# A nanobody against a Rhizobium DUF2591 protein

The target was a DUF2591 domain-containing protein from Rhizobium, possibly just one domain of it: MNIVDVIKDLNSANEGTRVLDEQLAQLLGWARRTKSLSDVSKGEKKAKEPWHSGDSPDPRKVPFYTSNLGHAFQFAEELCPRARLGSSWEDRRGSARINDDRYVQAATPQIALCIAALMTAMRGGLFSQPSS

The starting binder was a 122-residue nanobody (VHH): QVQLQESGGGLVQAGGSLRLSCAVSGSISNIFSIDWYRQAPGKQRELVASLEVLGLTDYADSVKGRFTITRDNAKNTVYLQMNSLKPEDTAVYYCHARNLRGPFSFGLSDYWGQGTQVTVSS

The predicted pose of the binder on its target:
Amino acid sequence: MNIVDVIKDLNSANEGTRVLDEQLAQLLGWARRTKSLSDVSKGEKKAKEPWHSGDSPDPRKVPFYTSNLGHAFQFAEELCPRARLGSSWEDRRGSARINDDRYVQAATPQIALCIAALMTAMRGGLFSQPSS
Amino acid sequence: QVQLQESGGGLVQAGGSLRLSCAVSGSISNIFSIDWYRQAPGKQRELVASLEVLGLTDYADSVKGRFTITRDNAKNTVYLQMNSLKPEDTAVYYCHARNLRGPFSFGLSDYWGQGTQVTVSS
């Protein structure tokens, strides 16, 4: 799964899902956690918090990026630090804009903001003159 | 790796039209955008039109309303329709791709075609 596929999946989604949230988390460096010795000693059959951020082994719950607007803003802030962020409902669809970029529409404001953040991050990663 | 081959350039009178083609091959599933740039003699290369994933387009102010970027997915070809051409549109036009470097990378690699000459006579 790559970022282009995630953008397409977000665009075609009618609502937020945990699958989409986990895909976004992976793009931020989250990794699937293996069961810890602590989980085993508590008698749990699988890791209580199945994800961790970066190289840390500490478990963390993946935010509800695609279904909770506060979490969607968190995602956008992490990808686009200090950017101007806006999201709204427009005619039963979500709309989002980052800085002076073109508006993005999607099924919900949360999804639109996630798409906008990914696209802005992609543009910003190569916002430079063509160079050798 | 992505390969880009432009065609459709040539000599045209002011007010005329041309359609440039960019055939795209190689690892095309990871393309973030296909763009057209141009470079006139003695000037810096400038972005003319961009077609991003999801079909979002953007244009330089100097070509808005005259140029249109489109894609034929079946042929893996991107087009630049150029109408109402002016002498100042004379340049070498380059097809350009921004492609993902890896599955979880935000980094993009740039790929360039060899360019096609467009000359608009007055």

Residues are numbered sequentially along each chain, not by an antibody scheme. The site was mostly helical, bringing the target's N-terminal stretch, including Ile3, Val4 and Ile7, together with Leu27, Leu79 and the segment from Leu118 to Arg123. Loops added Asn2 and Arg102, and all three of the nanobody's CDR loops made contact.

Structures and binding changes were computed, not measured, and reflect how a structure prediction model rated each variant's interface. Each step made one binder substitution in the best design so far and was compared with it.

## The three CDR loops

Step 1, I31W in CDR1, sharply decreased predicted affinity. Ile31 had only grazed the target's Val4, yet with tryptophan the model could not place the binder reliably. So faint a contact does not explain the loss, though the large ring may have disturbed the loop's shape.

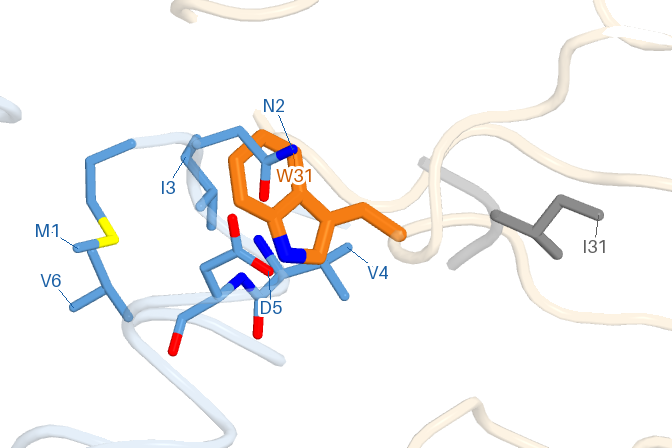
I31W, laid onto the earlier pose beside target residues Met1 to Val6, with the old side chain gray, the new one orange and the target blue. Only one of the repeated predictions is pictured each time, with dashes for its possible hydrogen bonds; only those that persist from model to model count as bonds in the text.

In step 2, T57I in CDR2 left the ranking essentially unchanged and was not kept. Threonine and isoleucine both hydrogen-bonded to the target's Arg102 through their backbone, which probably made the side chain's identity unimportant here.

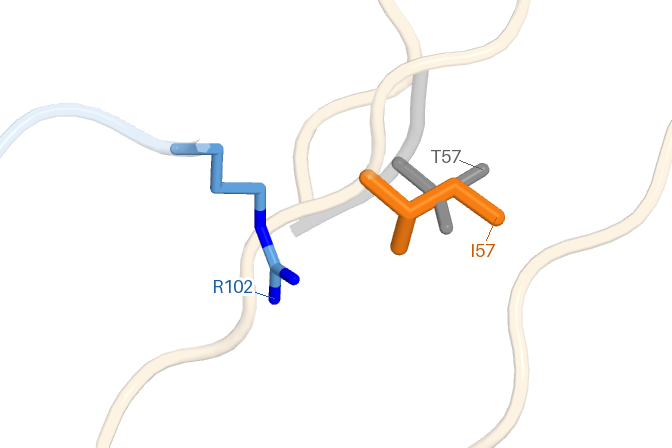
T57I beside the target's Arg102.

Step 3, F106D in CDR3, was predicted to bind more weakly. Phe106 had nestled among the target's Ile3, Leu27, Leu79, Leu118, Ala121 and Met122. Aspartate gave up this hydrophobic pocket and only brushed the target's Phe127, Ser128 and Gln129. A short, charged side chain presumably could neither fill the pocket nor tolerate burial there.

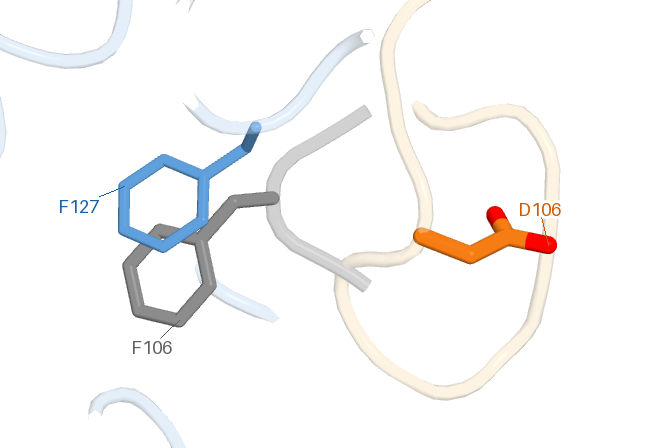
F106D near the target's Phe127, with the old binder laid onto the new pose.

With I31E in step 4, the design ranked far lower. Isoleucine's light touch on the target's Val4 again gave way to an uncertain binding position. Since a bulky aromatic and an acid had similar effects, Ile31 may have helped organize CDR1 in a way its target contacts did not reveal.

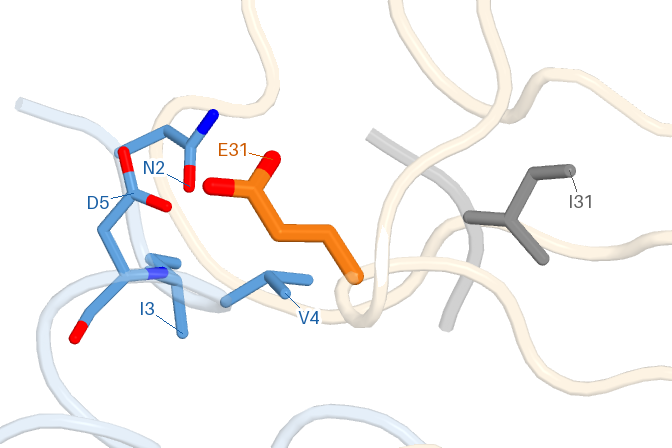
I31E, laid onto the earlier pose beside target residues Asn2 to Asp5.

Step 5, F32M in CDR1, made the nanobody much less likely to bind, by the model. Phe32 had rested against the target's Met119, Met122 and Arg123, while the methionine variant had no dependable docking arrangement. Methionine is hydrophobic but flexible, so this surface seemed to need the particular size and flat shape of phenylalanine.

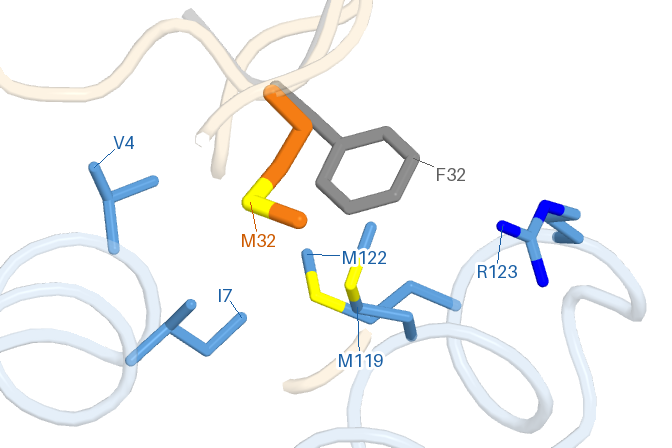
F32M among the target's Val4, Ile7, Met119, Met122 and Arg123.

## The Met122 region and neighboring Arg123

Predicted affinity decreased in step 6, with S105I in CDR3. Ser105 had been just within reach of the target's Ile3, and isoleucine settled against Met1 instead. Meanwhile the binder's Phe104 lost the target's Gln26 and Leu27, and Phe106 lost Leu118. The larger side chain apparently gained its contact by unseating both aromatic neighbors.

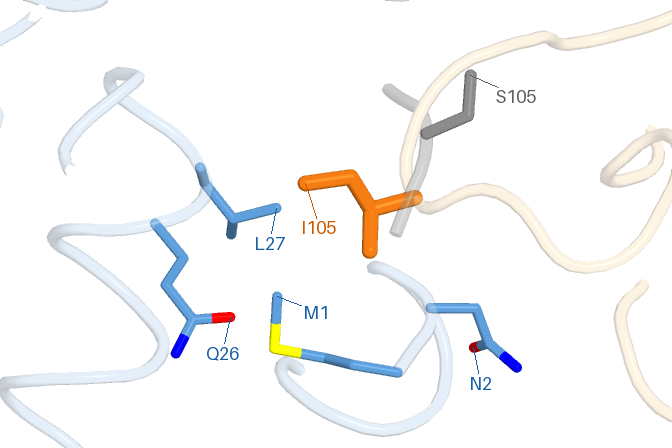
S105I near the target's Met1, Asn2, Gln26 and Leu27, with the old binder laid onto the new pose.

Step 7, L108Q in CDR3, ranked lower. Glutamine lay against the target's Met122 as leucine had, but the binder's Leu100, Phe104 and Phe106 lost touch with the target's Asn2, Leu27 and Ile3, respectively. Leucine's nonpolar shape may have helped seat the rest of the loop.

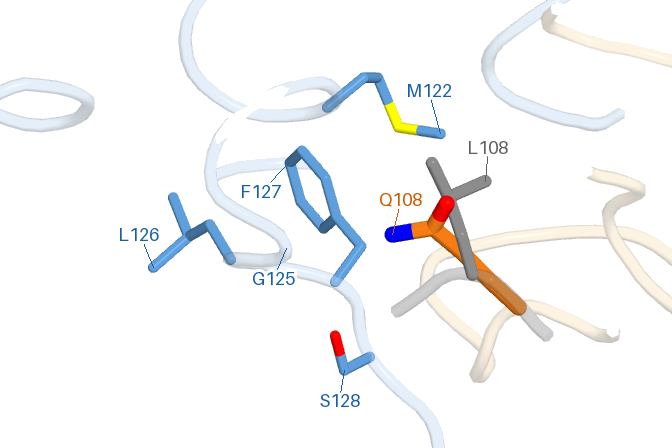
L108Q near the target's Met122 and Gly125 to Ser128.

The step 8 variant, L100F in CDR3, was predicted to bind far more weakly. Leu100 had fitted between the target's Asn2, Ile3, Val4 and Met122. Phenylalanine kept only Ile3 and Met122, and the binder's Phe106 came away from the target's Leu118. The rigid ring was probably too bulky for this space.

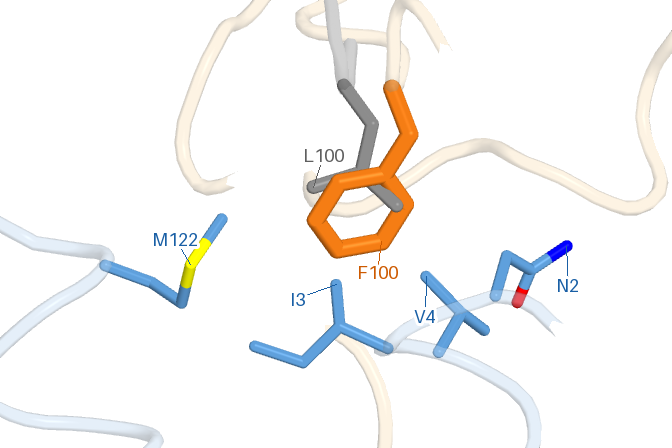
L100F among the target's Asn2, Ile3, Val4 and Met122.

In step 9, E52L in CDR2 brought a large decrease in predicted affinity. Glu52 had leaned against the target's Met119 and Arg123 and formed a salt bridge with the arginine. With leucine, the model found no convincing complex. Leucine is similar in size but cannot pair with a positive charge, which suggests the salt bridge helped anchor the binder.

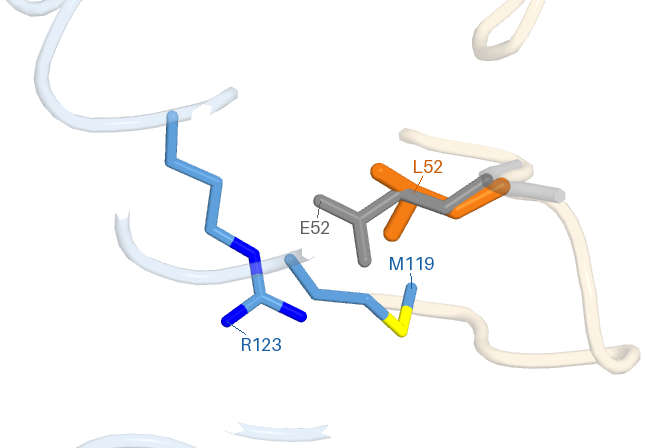
E52L, laid onto the earlier pose beside the target's Met119 and Arg123.

Step 10, L108I, left the design less likely to bind, by the model. Isoleucine kept leucine's contact with the target's Met122 and added Phe127 and Ser128, while the binder's Asn30 drew closer to the target's Asn2. However, the binder's Leu54 lost the target's Lys8, and Phe104 lost Gln26 and Leu27. Both replacements at 108 thus loosened Phe104, suggesting that leucine's shape mattered as well as its hydrophobicity.

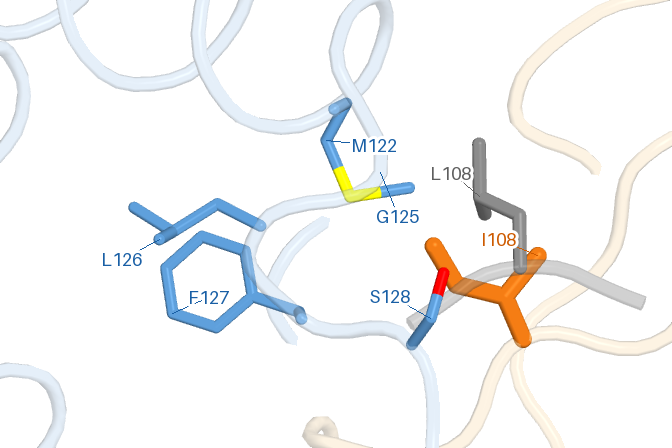
L108I near the target's Met122 and Gly125 to Ser128.

F106G, in step 11, ranked far lower. In place of a ring filling the pocket, glycine only skimmed the target's Ile3 and Met122, and the binder's Leu100 also lost Ile3. Like aspartate, glycine left the pocket without its hydrophobic plug, and it may also have made the loop more flexible.

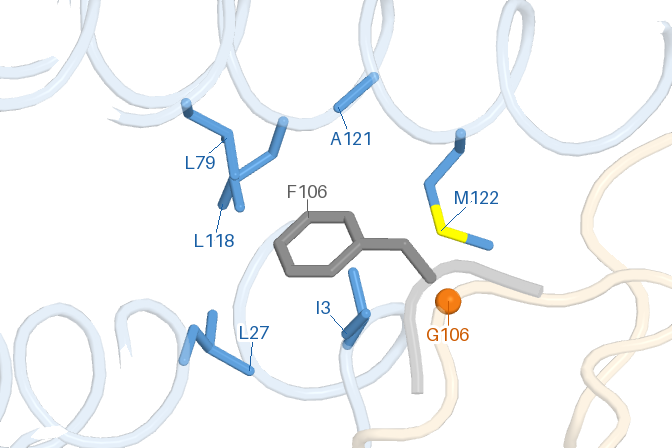
F106G at the pocket formed by the target's Ile3, Leu27, Leu79, Leu118, Ala121 and Met122.

## CDR3 and the target's chain ends

Step 12, G107E in CDR3, increased predicted affinity and became the best design so far. Gly107 had made no consistent target contact, and glutamate only grazed the target's Leu126, though the binder's Phe106 now reached Leu126 too. These small changes explain little. Replacing a flexible glycine may have steadied the loop beside Phe106.

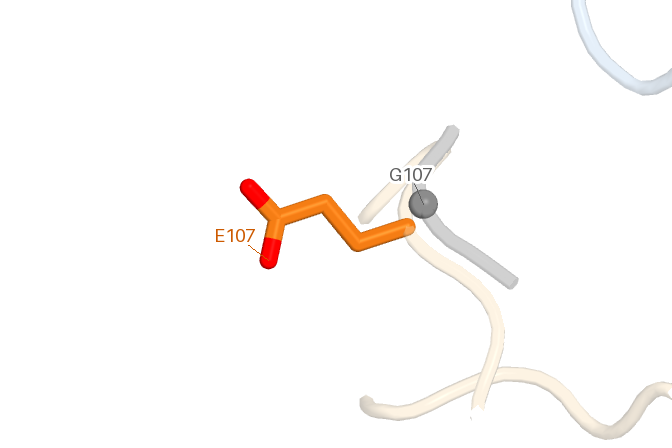
G107E, with no target residue close enough to be drawn.

In step 13, D110E in CDR3 made no appreciable difference to predicted affinity and was set aside. Asp110 had no lasting target contact, whereas glutamate lay against the target's Phe127 and formed a backbone-to-backbone hydrogen bond with Ser128. The binder's Phe106 lost the target's Leu126. Either gain and loss canceled, or contacts with this C-terminal stretch counted for little.

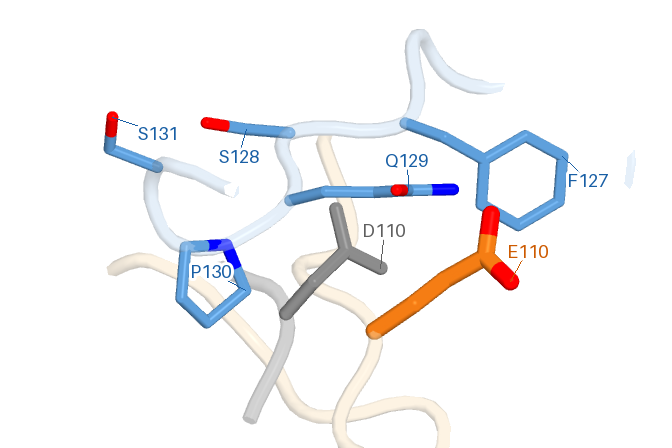
D110E beside target residues Phe127 to Ser131.

Step 14, P103D in CDR3, ranked about level and was not carried forward. Pro103 had hovered at the edge of the target's Met1, Asn2 and Ile3. Aspartate sat against Met1 and hydrogen-bonded to its backbone, but a bond to a chain end, which is often mobile and exposed to water, may be worth little.

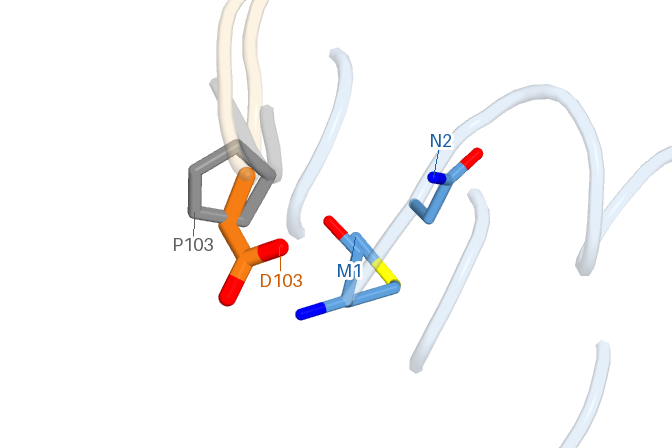
P103D beside the target's Met1 and Asn2.

## The target's first helix and the Met119 surface

Step 15, L100Q, was predicted to bind more tightly and, with G107E retained, became the best design so far. Glutamine kept leucine's contacts with the target's Asn2, Ile3 and Met122, and traded packing against Val4 for hydrogen bonds to the backbone of Ile3 and Val4. Backbone NH groups at the start of a helix lack partners within it, so the glutamine amide plausibly capped this one. Neither leucine nor phenylalanine could supply such bonds.

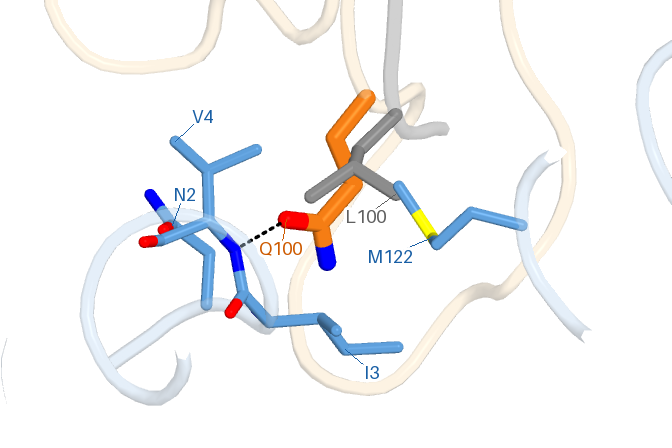
L100Q among the target's Asn2, Ile3, Val4 and Met122.

Predicted affinity held roughly steady in step 16, with L56F in CDR2, so leucine stayed. Leu56 had touched the target's Met119, and phenylalanine extended this to Arg102 and Val104. There was apparently room for a ring, but the broader contact brought no clear benefit.

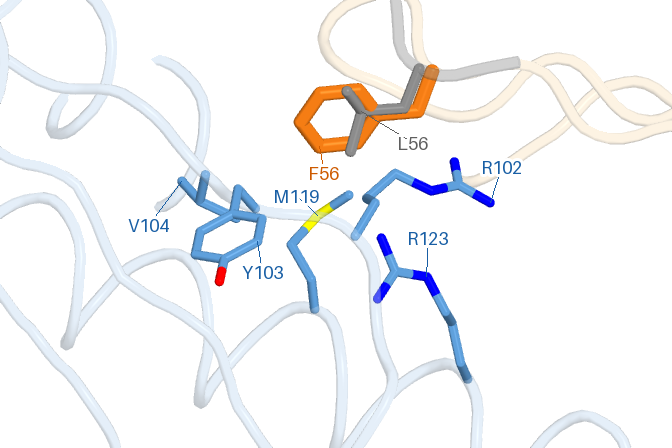
L56F near the target's Arg102, Tyr103, Val104, Met119 and Arg123.

In step 17, F32W ranked lower and was dropped. Tryptophan kept phenylalanine's contacts with the target's Met119 and Met122 and reached Ile7, but lost Arg123. The binder's Gln100 also lost the target's Met122. The setback was milder than with methionine, consistent with a position that preferred an aromatic ring but fitted the smaller one better.

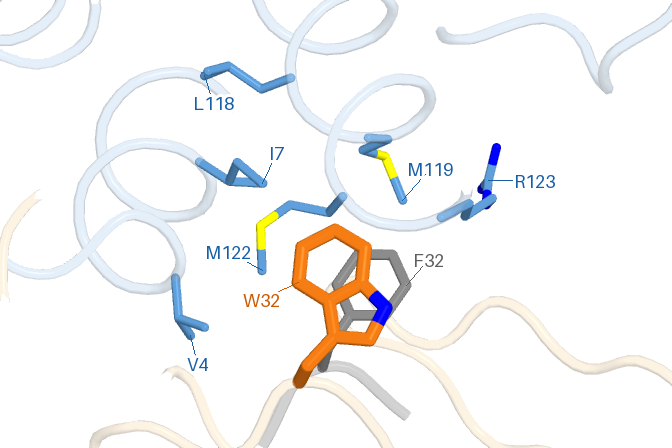
F32W among the target's Val4, Ile7, Leu118, Met119, Met122 and Arg123.

## The resulting complex

The best design overall carried L100Q+G107E, ranked far higher than the starting nanobody and had a confidently predicted interface: QVQLQESGGGLVQAGGSLRLSCAVSGSISNIFSIDWYRQAPGKQRELVASLEVLGLTDYADSVKGRFTITRDNAKNTVYLQMNSLKPEDTAVYYCHARNQRGPFSFELSDYWGQGTQVTVSS

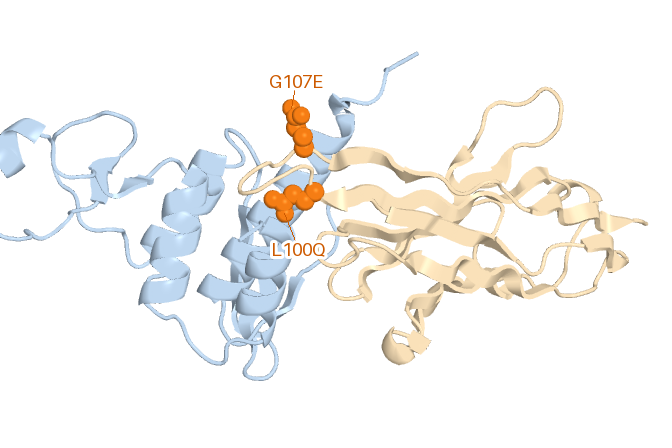
The whole final complex, with the target pale blue, the binder pale orange and the substituted side chains, Gln100 and Glu107, as orange spheres.

## What this target wants from a binder

The predictions favored hydrophobic anchors of well-matched shape around the target's Met122. Binder position 106 did best with phenylalanine in the pocket lined by the target's Ile3, Leu79, Leu118, Ala121 and Met122. Position 32 preferred phenylalanine across the target's Met119, Met122 and Arg123, and position 108 preferred leucine against Met122. The binder's Val53, Leu54 and Phe104 added packing but were never varied.

Polar groups were favored where they had well-placed partners: glutamate at binder position 52 opposite the target's Arg123, and glutamine at 100 against the backbone of the target's Ile3 and Val4. Glutamate was also preferred to glycine at 107, possibly for the loop's conformation.

The predictions argued against emptying the Phe106 pocket, removing the charge at 52, adding bulk at 32, 100 or 105, and replacing Ile31 merely because it made little contact. Binder positions 56, 57, 103 and 110 tolerated the substitutions tried, but extra contacts at these edges did not increase predicted affinity.